Target, an SseB N-terminal domain-containing protein from Streptomyces: MRPGPADPATPRPEDLRRAVGRFRRSEVLVPVVDDALLSVEAGGIRWLFAFTDDAALERFARARGEAVPERVPVFGARLLDQVIPRMGGPAGIAVDAGSPAGMVLPPVRGIVPDQVAVDAAEVTA

Starting design, a 76-residue minibinder: MDDDFDEIYDFDEIDYQSEEGHYLFFRNRTILKMDDYSLKLGRPVTEEEKEAFKKLFYRNFKEFMPFYRHVLFGEN

The two are predicted to dock like this:
């Protein structure tokens, strides 16, 4: 039996919408490794990484036992509207990975553009 | 039998910051793929086809959970 996501302690849809809006207006740091944006595949979805500041990025690199990577500053809106659609498949963003305040932005309507959202499947019905 | 993958859960109600929410997300995604397959074939999926989609769901979810835990909780 799965608990329902409508538990009062669970973040509401309007909270997610506000978090996405804040992300879109934020300039975040995106790691670059070997001239490409750092990404991983998990569960059939490609995940980019975005960090709200250098300290968050440094925590992430340290947890992985790696040197702090080069990064580029990108507004969240550009990541969602321009980068995500060019990933060649469903893609999302992990924000501040390795931090308690981290969050996951999955490829759904209201987060990524509809043409690349998994809940906007390419069917006529 | 706890789940026949019959209906999607409302994407707008999913808590994407929880393990349960991601279970529902991948379940929804699998149902949508199954529905698209059925539409393109012009017929309902068979029980064998449904079981294949369920296996894909469990594999995808199993691969996703270490990433999710590592992303949000810093686990190795």
């Amino acid at each position: 039996m799965r608990p329902g996501p409508a538990d009062p302690a669970t973040p509401r849809p309007e909270d997610l919408r506000r978090a996405v809006g804040r992300f879109r207006r934020s300039e975040v740091l995106v790691p670059v490794v070997d001239d490409a944006l750092l990404s991983v595949e998990a569960g059939g979805i490609r995940w980019l990484f975005a960090f709200t500041d250098d300290a968050a990025l440094e925590r992430f690199a340290r947890a992985r036992g790696e040197a702090v990577p080069e990064r580029v500053p990108v507004f969240g809106a550009r990541l969602l509207d321009q980068v995500i659609p060019r990933m060649g498949g469903p893609a999302g963003i992990a924000v501040d990975a390795g931090s308690p305040a981290g969050m996951v932005l999955p490829p759904v309507r209201g987060i990524v553009p509809d043409q690349v959202a998994v809940d906007a499947a390419e069917v006529t019905a | 039998m706890d789940d026949d993958f019959d209906e999607i859960y409302d994407f707008d109600e999913i808590d994407y910051q929880s393990e349960e929410g991601h279970y529902l997300f991948f379940r929804n995604r699998t149902i949508l793929k199954m529905d698209d397959y059925s539409l393109k074939l012009g017929r309902p999926v068979t029980e064998e086809e449904k079981e294949a989609f369920k296996k894909l769901f469990y594999r995808n979810f199993k691969e996703f959970m270490p990433f999710y835990r590592h992303v949000l909780f810093g686990e190795n």

The site was a largely hydrophobic surface of strands and loops. The binder's N-terminal loop set Phe11 and Tyr16 against target Val108, and its first helix lay across target Ile45 and Val118. Its second helix covered target Trp47 and Phe49 and reached the target segment from Ala94 to Val104. All structures and outcomes were computed, with a prediction rather than an assay deciding each comparison. Each step made one substitution in the parent, meaning the best design up to that point.

Assuming the binder acquired tyrosine in place of Phe25, the complex was predicted to be less stable. In the parent, this first-helix ring sat among target Ile45, Pro106, Pro107, Val108 and Val118. The variant could not be placed on the target with confidence, so its contacts were unknown, but burying a hydroxyl among such nonpolar side chains would plausibly be costly. Phe25 was kept.

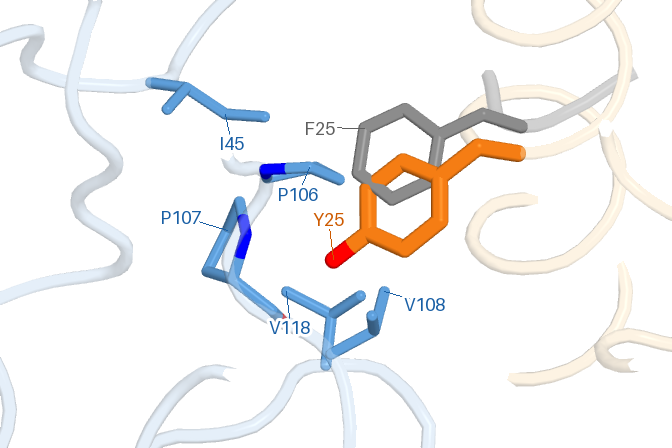
Tyrosine (orange) in place of Phe25 (gray), overlaid on the parent's pose, with target Ile45, Pro106, Pro107, Val108 and Val118 in blue. These views use one predicted model apiece and draw its polar contacts as dashes; some don't hold up in repeat predictions, and the text doesn't count them.

The model suggested that glutamate in place of Asp12 left affinity about where it was. Both side chains only grazed target Pro13 from the binder's loop, so the extra methylene apparently found little to engage. A contact between binder Leu39 and target Val123 disappeared without evident cost. The substitution was not carried forward.

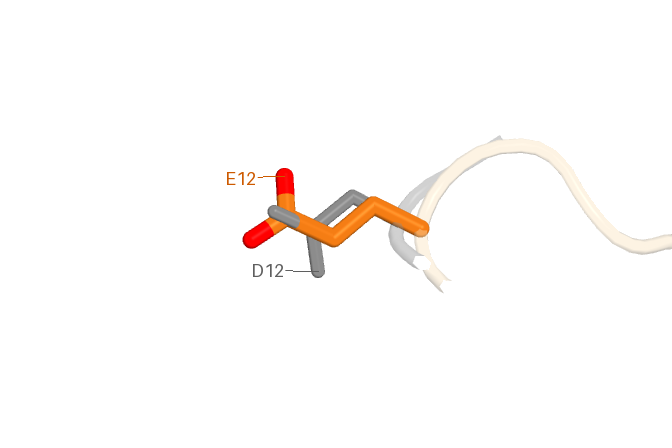
Glutamate in place of Asp12, with no target residue near enough to be drawn.

With aspartate in place of Glu20, the binder's predicted grip on the target loosened. Glu20, early in the first helix, had rested against target Arg2, and the variant yielded no reliable binding geometry. Aspartate holds the same charge on a shorter side chain, so reach toward the arginine may have mattered. The parent retained Glu20.

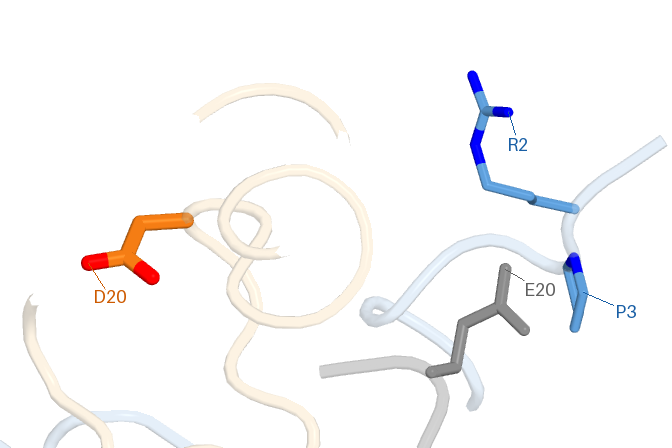
Aspartate in place of Glu20, overlaid on the parent's pose, with target Arg2 and Pro3.

The binder with histidine in place of Leu32 was expected to bind less avidly than the parent. This first-helix leucine only brushed target Val118 and Asp119, and the variant's position on the target was uncertain. Such marginal contacts did not explain the result, although leucine's greater preference for helices could have contributed. Leu32 stayed.

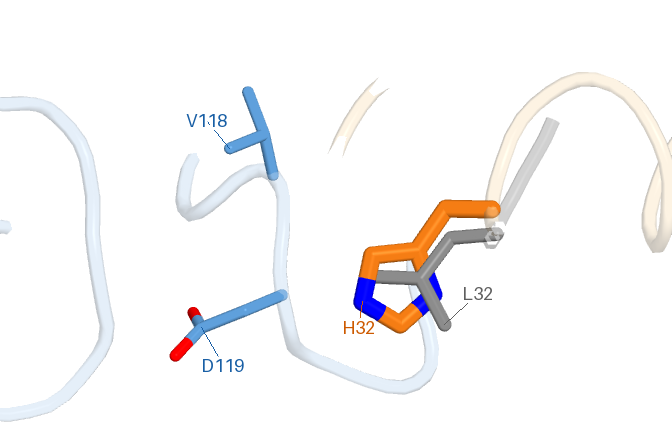
Histidine in place of Leu32, beside target Val118 and Asp119.

With lysine in place of Phe73, the modelled complex became far more stable. The phenylalanine, on the second helix, had made no lasting contact with the target, whereas lysine donated a hydrogen bond to the backbone of target Gly102. Nearby, binder Gln17 gained packing against target Val104, and binder Leu72 against target Ala94. Farther away, binder Asp36 and Leu39 lost touch with target Val123, and Asp36 came near the like-charged target Glu122. A flexible donor probably suited the exposed backbone of this target loop better than an aromatic ring. This variant became the parent.

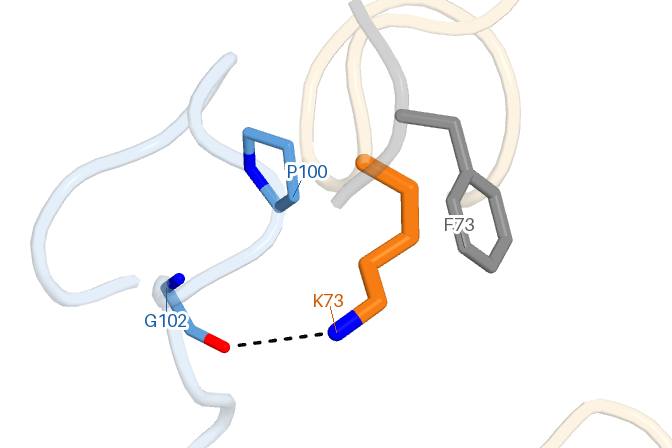
Lysine in place of Phe73, beside target Pro100 and Gly102.

According to the model, lysine in place of Leu32 left affinity lower than before. Lysine lay against target Asp119, which leucine had only skimmed, but it formed no salt bridge, and binder Phe11 lost its contact with target Val108. Since histidine had also been unfavorable, the position seemed to prefer a nonpolar residue, perhaps to support the binder's own fold. Leucine was again retained.

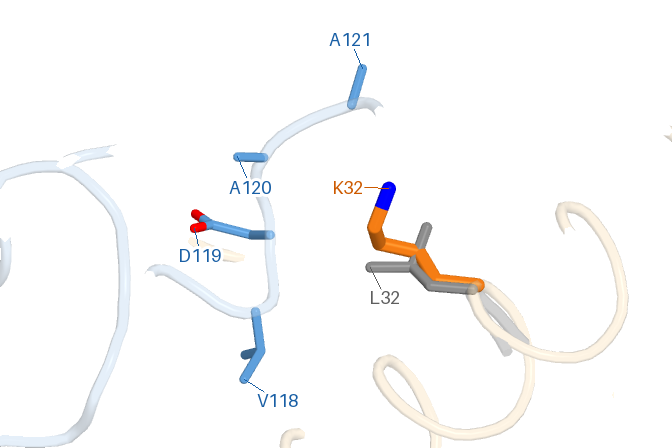
Lysine in place of Leu32, with target Val118, Asp119, Ala120 and Ala121.

In the variant with leucine in place of Lys73, the computed hold on the target slackened. The hydrogen bond to target Gly102 gave way to a glancing contact with target Gly98. Binder Tyr68 also parted from target Val104, and binder Leu72 from target Ala94. Neither leucine nor phenylalanine has a side-chain donor, which supported the idea that lysine's advantage lay in its hydrogen bond. Lys73 remained.

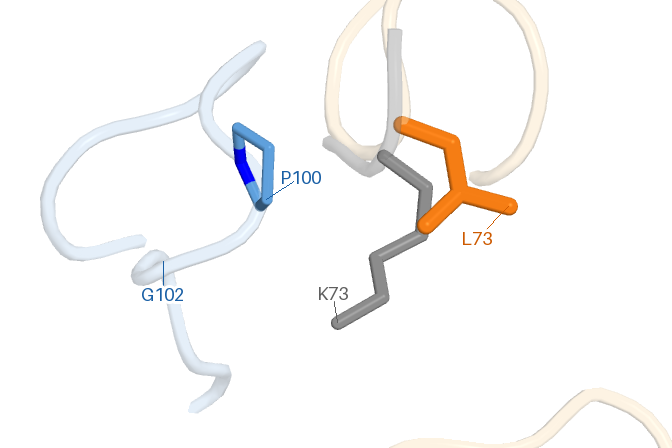
Leucine in place of Lys73, beside target Pro100 and Gly102.

The binder carrying methionine in place of Gln17 was predicted to bind far less avidly than the parent. From the binder's loop, glutamine had contacted target Met103 and Val104 and hydrogen-bonded to the Val104 backbone. Methionine lay against target Gly102 and Met103 without that bond, and binder Leu72 lost target Ala94. Similar length and greater hydrophobicity apparently could not make up for the amide, and Gln17 was kept.

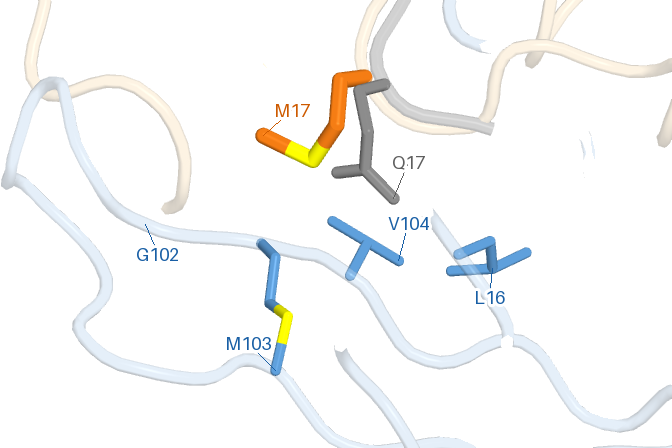
Methionine in place of Gln17, with target Leu16, Gly102, Met103 and Val104.

Given asparagine in place of Leu72, the complex was expected to be less stable. In the parent, this second-helix leucine met target Ala94 while its backbone hydrogen-bonded to that of target Gly98. Asparagine instead touched target Gly102 and bonded to its backbone, as binder His70 and Val71 took up the contacts with Gly98 and Ala94, respectively. Binder Gln17 and His22 lost packing against target Val104, and binder Phe11 against target Val108. The new hydrogen bond seemed not to repay these losses, and the parent was unchanged.

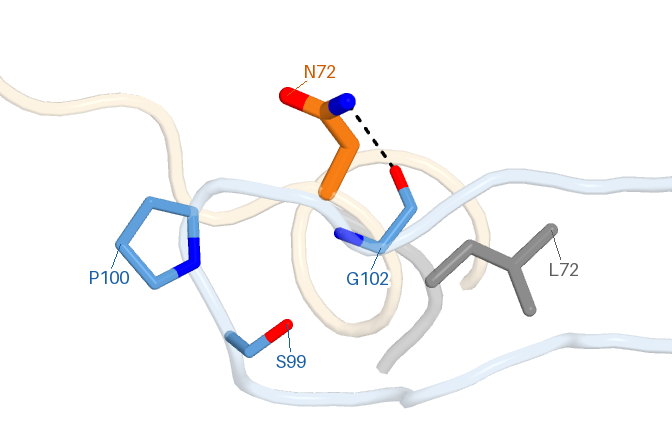
Asparagine in place of Leu72, with the parent overlaid on the variant's pose, near target Ser99, Pro100 and Gly102.

The model indicated that lysine in place of Phe26 left affinity far lower. This first-helix ring had covered target Gly43 and Ile45, and no trustworthy arrangement emerged for the variant. Glycine leaves the backbone open to a flat aromatic face, and a flexible, charged side chain was probably a poor match for both that surface and the isoleucine. Phe26 was retained.

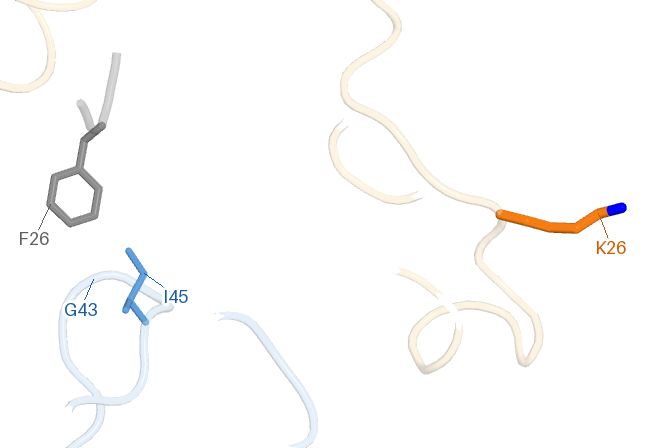
Lysine in place of Phe26, overlaid on the parent's pose, with target Gly43 and Ile45.

With arginine in place of Leu39, the predicted grip tightened. Neither residue, farther along the first helix, contacted the target consistently in this comparison. Binder Asp36 was no longer close to target Glu122, and binder Asp15 lost a contact with target Pro11. Added positive charge may have eased repulsion near this acidic part of the target, but the contacts did not settle the cause. Arg39 was carried forward with Lys73.

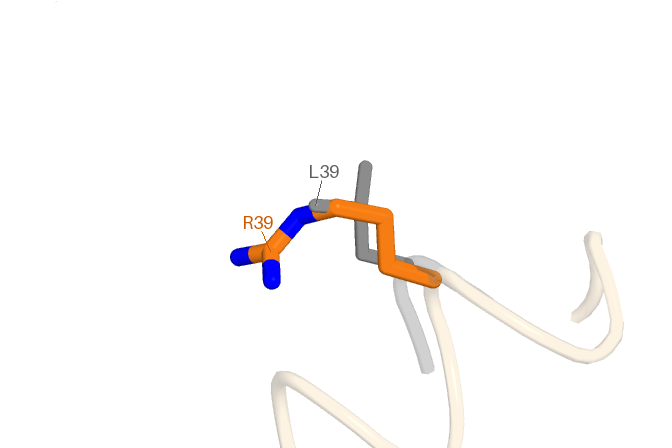
Arginine in place of Leu39, with no target residue near enough to be drawn.

The binder with asparagine in place of Gln17 was expected to engage the target less avidly than the parent. Asparagine made only faint contact with target Gly102, Met103 and Val104 and lacked the hydrogen bond to the Val104 backbone. Binder Asp15 regained target Pro11, but binder Tyr16 and Leu72 lost target Val108 and Ala94, respectively. Together with the methionine result, this suggested that the position needed both an amide and the length to deliver it. Gln17 stayed.

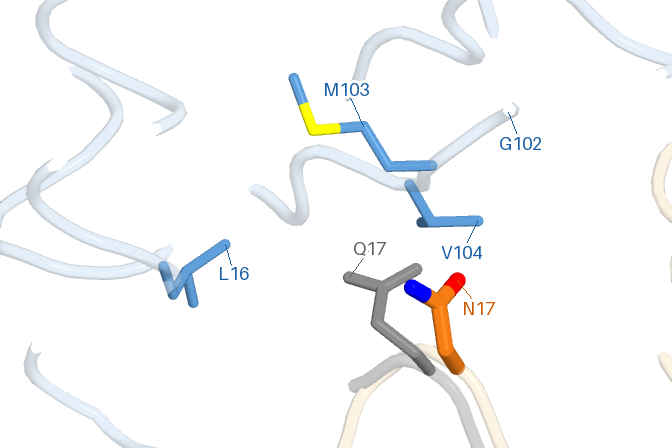
Asparagine in place of Gln17, with target Leu16, Gly102, Met103 and Val104.

When the binder acquired glutamine in place of Leu72, the computed complex was less stable. The contacts with target Ala94 and Gly98 were replaced by light touches on target Ser99, Pro100 and Gly102, and the binder shifted. Binder Asp12 gained a salt bridge to target Arg109, and binder Val71 met target Ala94 and Ala97. However, binder Gln17 lost both its hydrogen bond and its packing with target Val104, and binder Phe11 left target Val118. As with asparagine, a polar residue here appeared to unsettle other anchors. The substitution was dropped.

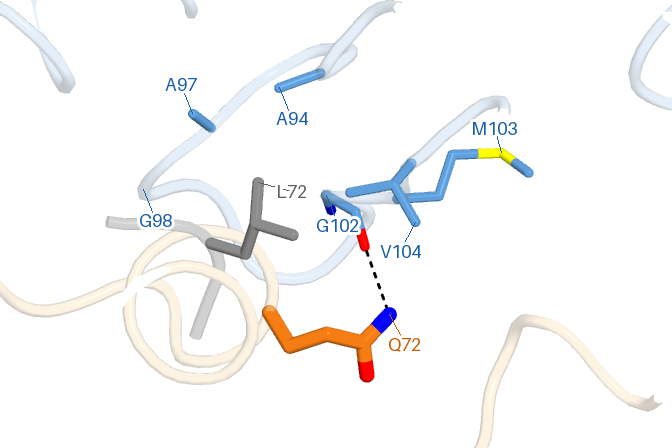
Glutamine in place of Leu72, with target Ala94, Ala97, Gly98, Gly102, Met103 and Val104.

The model suggested that valine in place of Leu72 raised affinity. Valine preserved the backbone hydrogen bond to target Gly98 and exchanged target Ala94 for packing against target Gly102, Met103 and Val104. Binder Phe25 gained target Pro106, although binder Phe11 lost target Val118, and binder Gln17 and His22 no longer packed against target Val104. Unlike the two amides, valine kept the position nonpolar, and its compact shape may have fitted more closely than leucine. Val72 joined the parent.

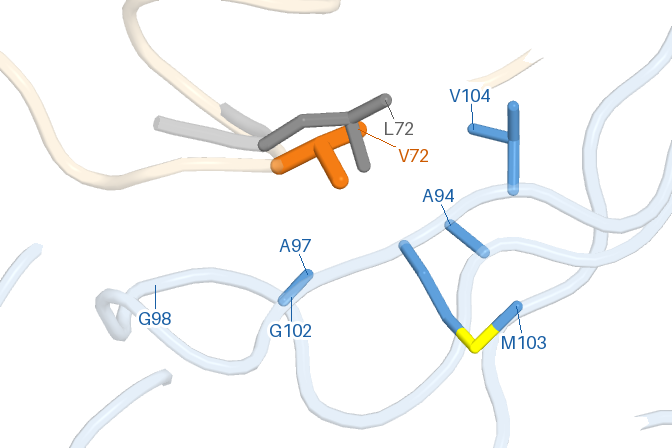
Valine in place of Leu72, with target Ala94, Ala97, Gly98, Gly102, Met103 and Val104.

With isoleucine in place of Arg29, the modelled grip neither tightened nor loosened appreciably. This first-helix arginine had hydrogen-bonded to the backbone of target Gly44 and leaned on target Val118, and isoleucine kept only the latter contact. The bond may have contributed little, or nonpolar packing may have offset its loss. Arg29 remained in the parent.

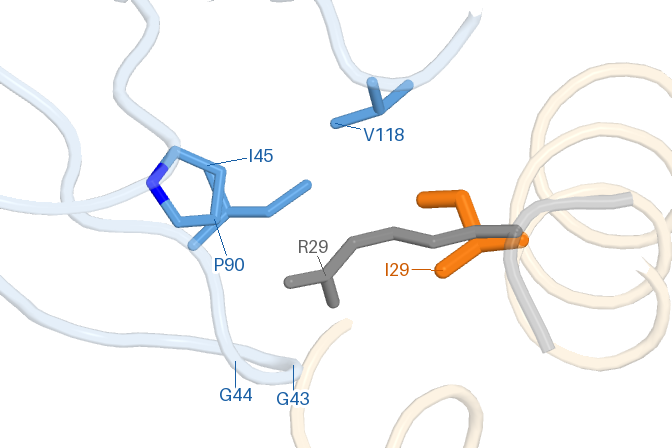
Isoleucine in place of Arg29, with target Gly43, Gly44, Ile45, Pro90 and Val118.

The binder with leucine in place of Phe67 was predicted to bind less avidly than the parent. From the second helix, the ring had spanned target Val40, Ala42, Trp47 and Phe49, whereas leucine reached only the aromatic pair. Binder Tyr68 lost target Val104, and binder Val71 lost target Phe49 and its backbone bond to target Gly98. New contacts from binder His22 to target Val104, and from binder His70 to target Phe60 and Ala97, did not compensate. Leucine was probably too small for this broad patch, and Phe67 was kept.

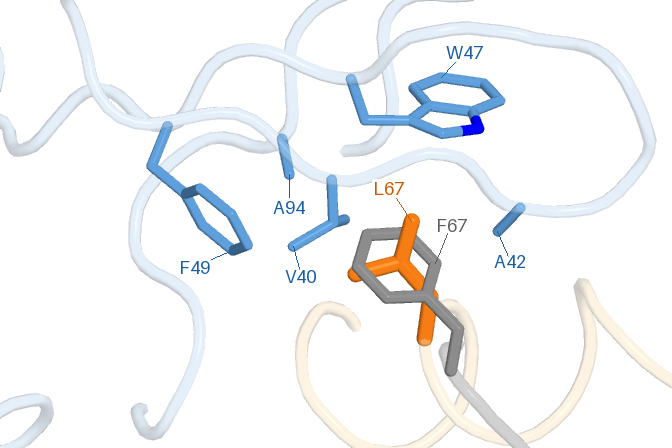
Leucine in place of Phe67, with target Val40, Ala42, Trp47, Phe49 and Ala94.

The best design overall carried arginine in place of Leu39, valine in place of Leu72 and lysine in place of Phe73. It ranked far above the starting design, and its interface was predicted with confidence. In this structure, binder Lys73 bonded to the backbones of target Pro100 and Gly102. Binder Arg39 formed a salt bridge with target Glu122, which again lay near binder Asp36. That bridge was not seen at the step that introduced arginine, so it remained a tentative explanation for the gain.

Final design: MDDDFDEIYDFDEIDYQSEEGHYLFFRNRTILKMDDYSRKLGRPVTEEEKEAFKKLFYRNFKEFMPFYRHVVKGEN

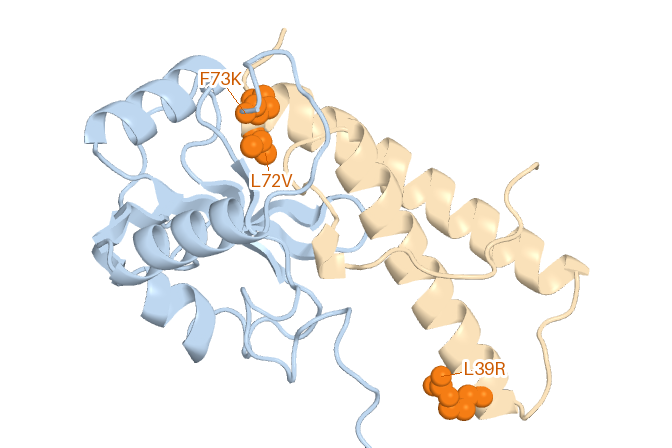
The whole final complex, with the target in pale blue, the binder in pale orange and the side chains of binder Arg39, Val72 and Lys73 as orange spheres.

Overall, the predictions favored a binder that covered the target's hydrophobic patches with phenylalanine: Phe25 among target Ile45, Pro106 to Val108 and Val118, Phe26 over target Gly43 and Ile45, and Phe67 against target Val40, Ala42, Trp47 and Phe49. Binder Phe11, Tyr16, Phe64, Tyr68 and Val71 extended that packing but were not varied. Along the exposed target backbone from Pro100 to Val104, the preference was for long hydrogen-bonding side chains, binder Gln17 and Lys73, beside a compact nonpolar Val72. Leucine was preferred at binder position 32 and arginine at 39, while position 12 tolerated glutamate and position 29 isoleucine. The binder changes that the predictions argued against were a hydroxyl at 25, lysine at 26, a smaller aliphatic residue at 67, polar residues at 32 or 72, shortened side chains at 17 or 20, and hydrophobic replacements for the hydrogen-bonding residues at 17 and 73.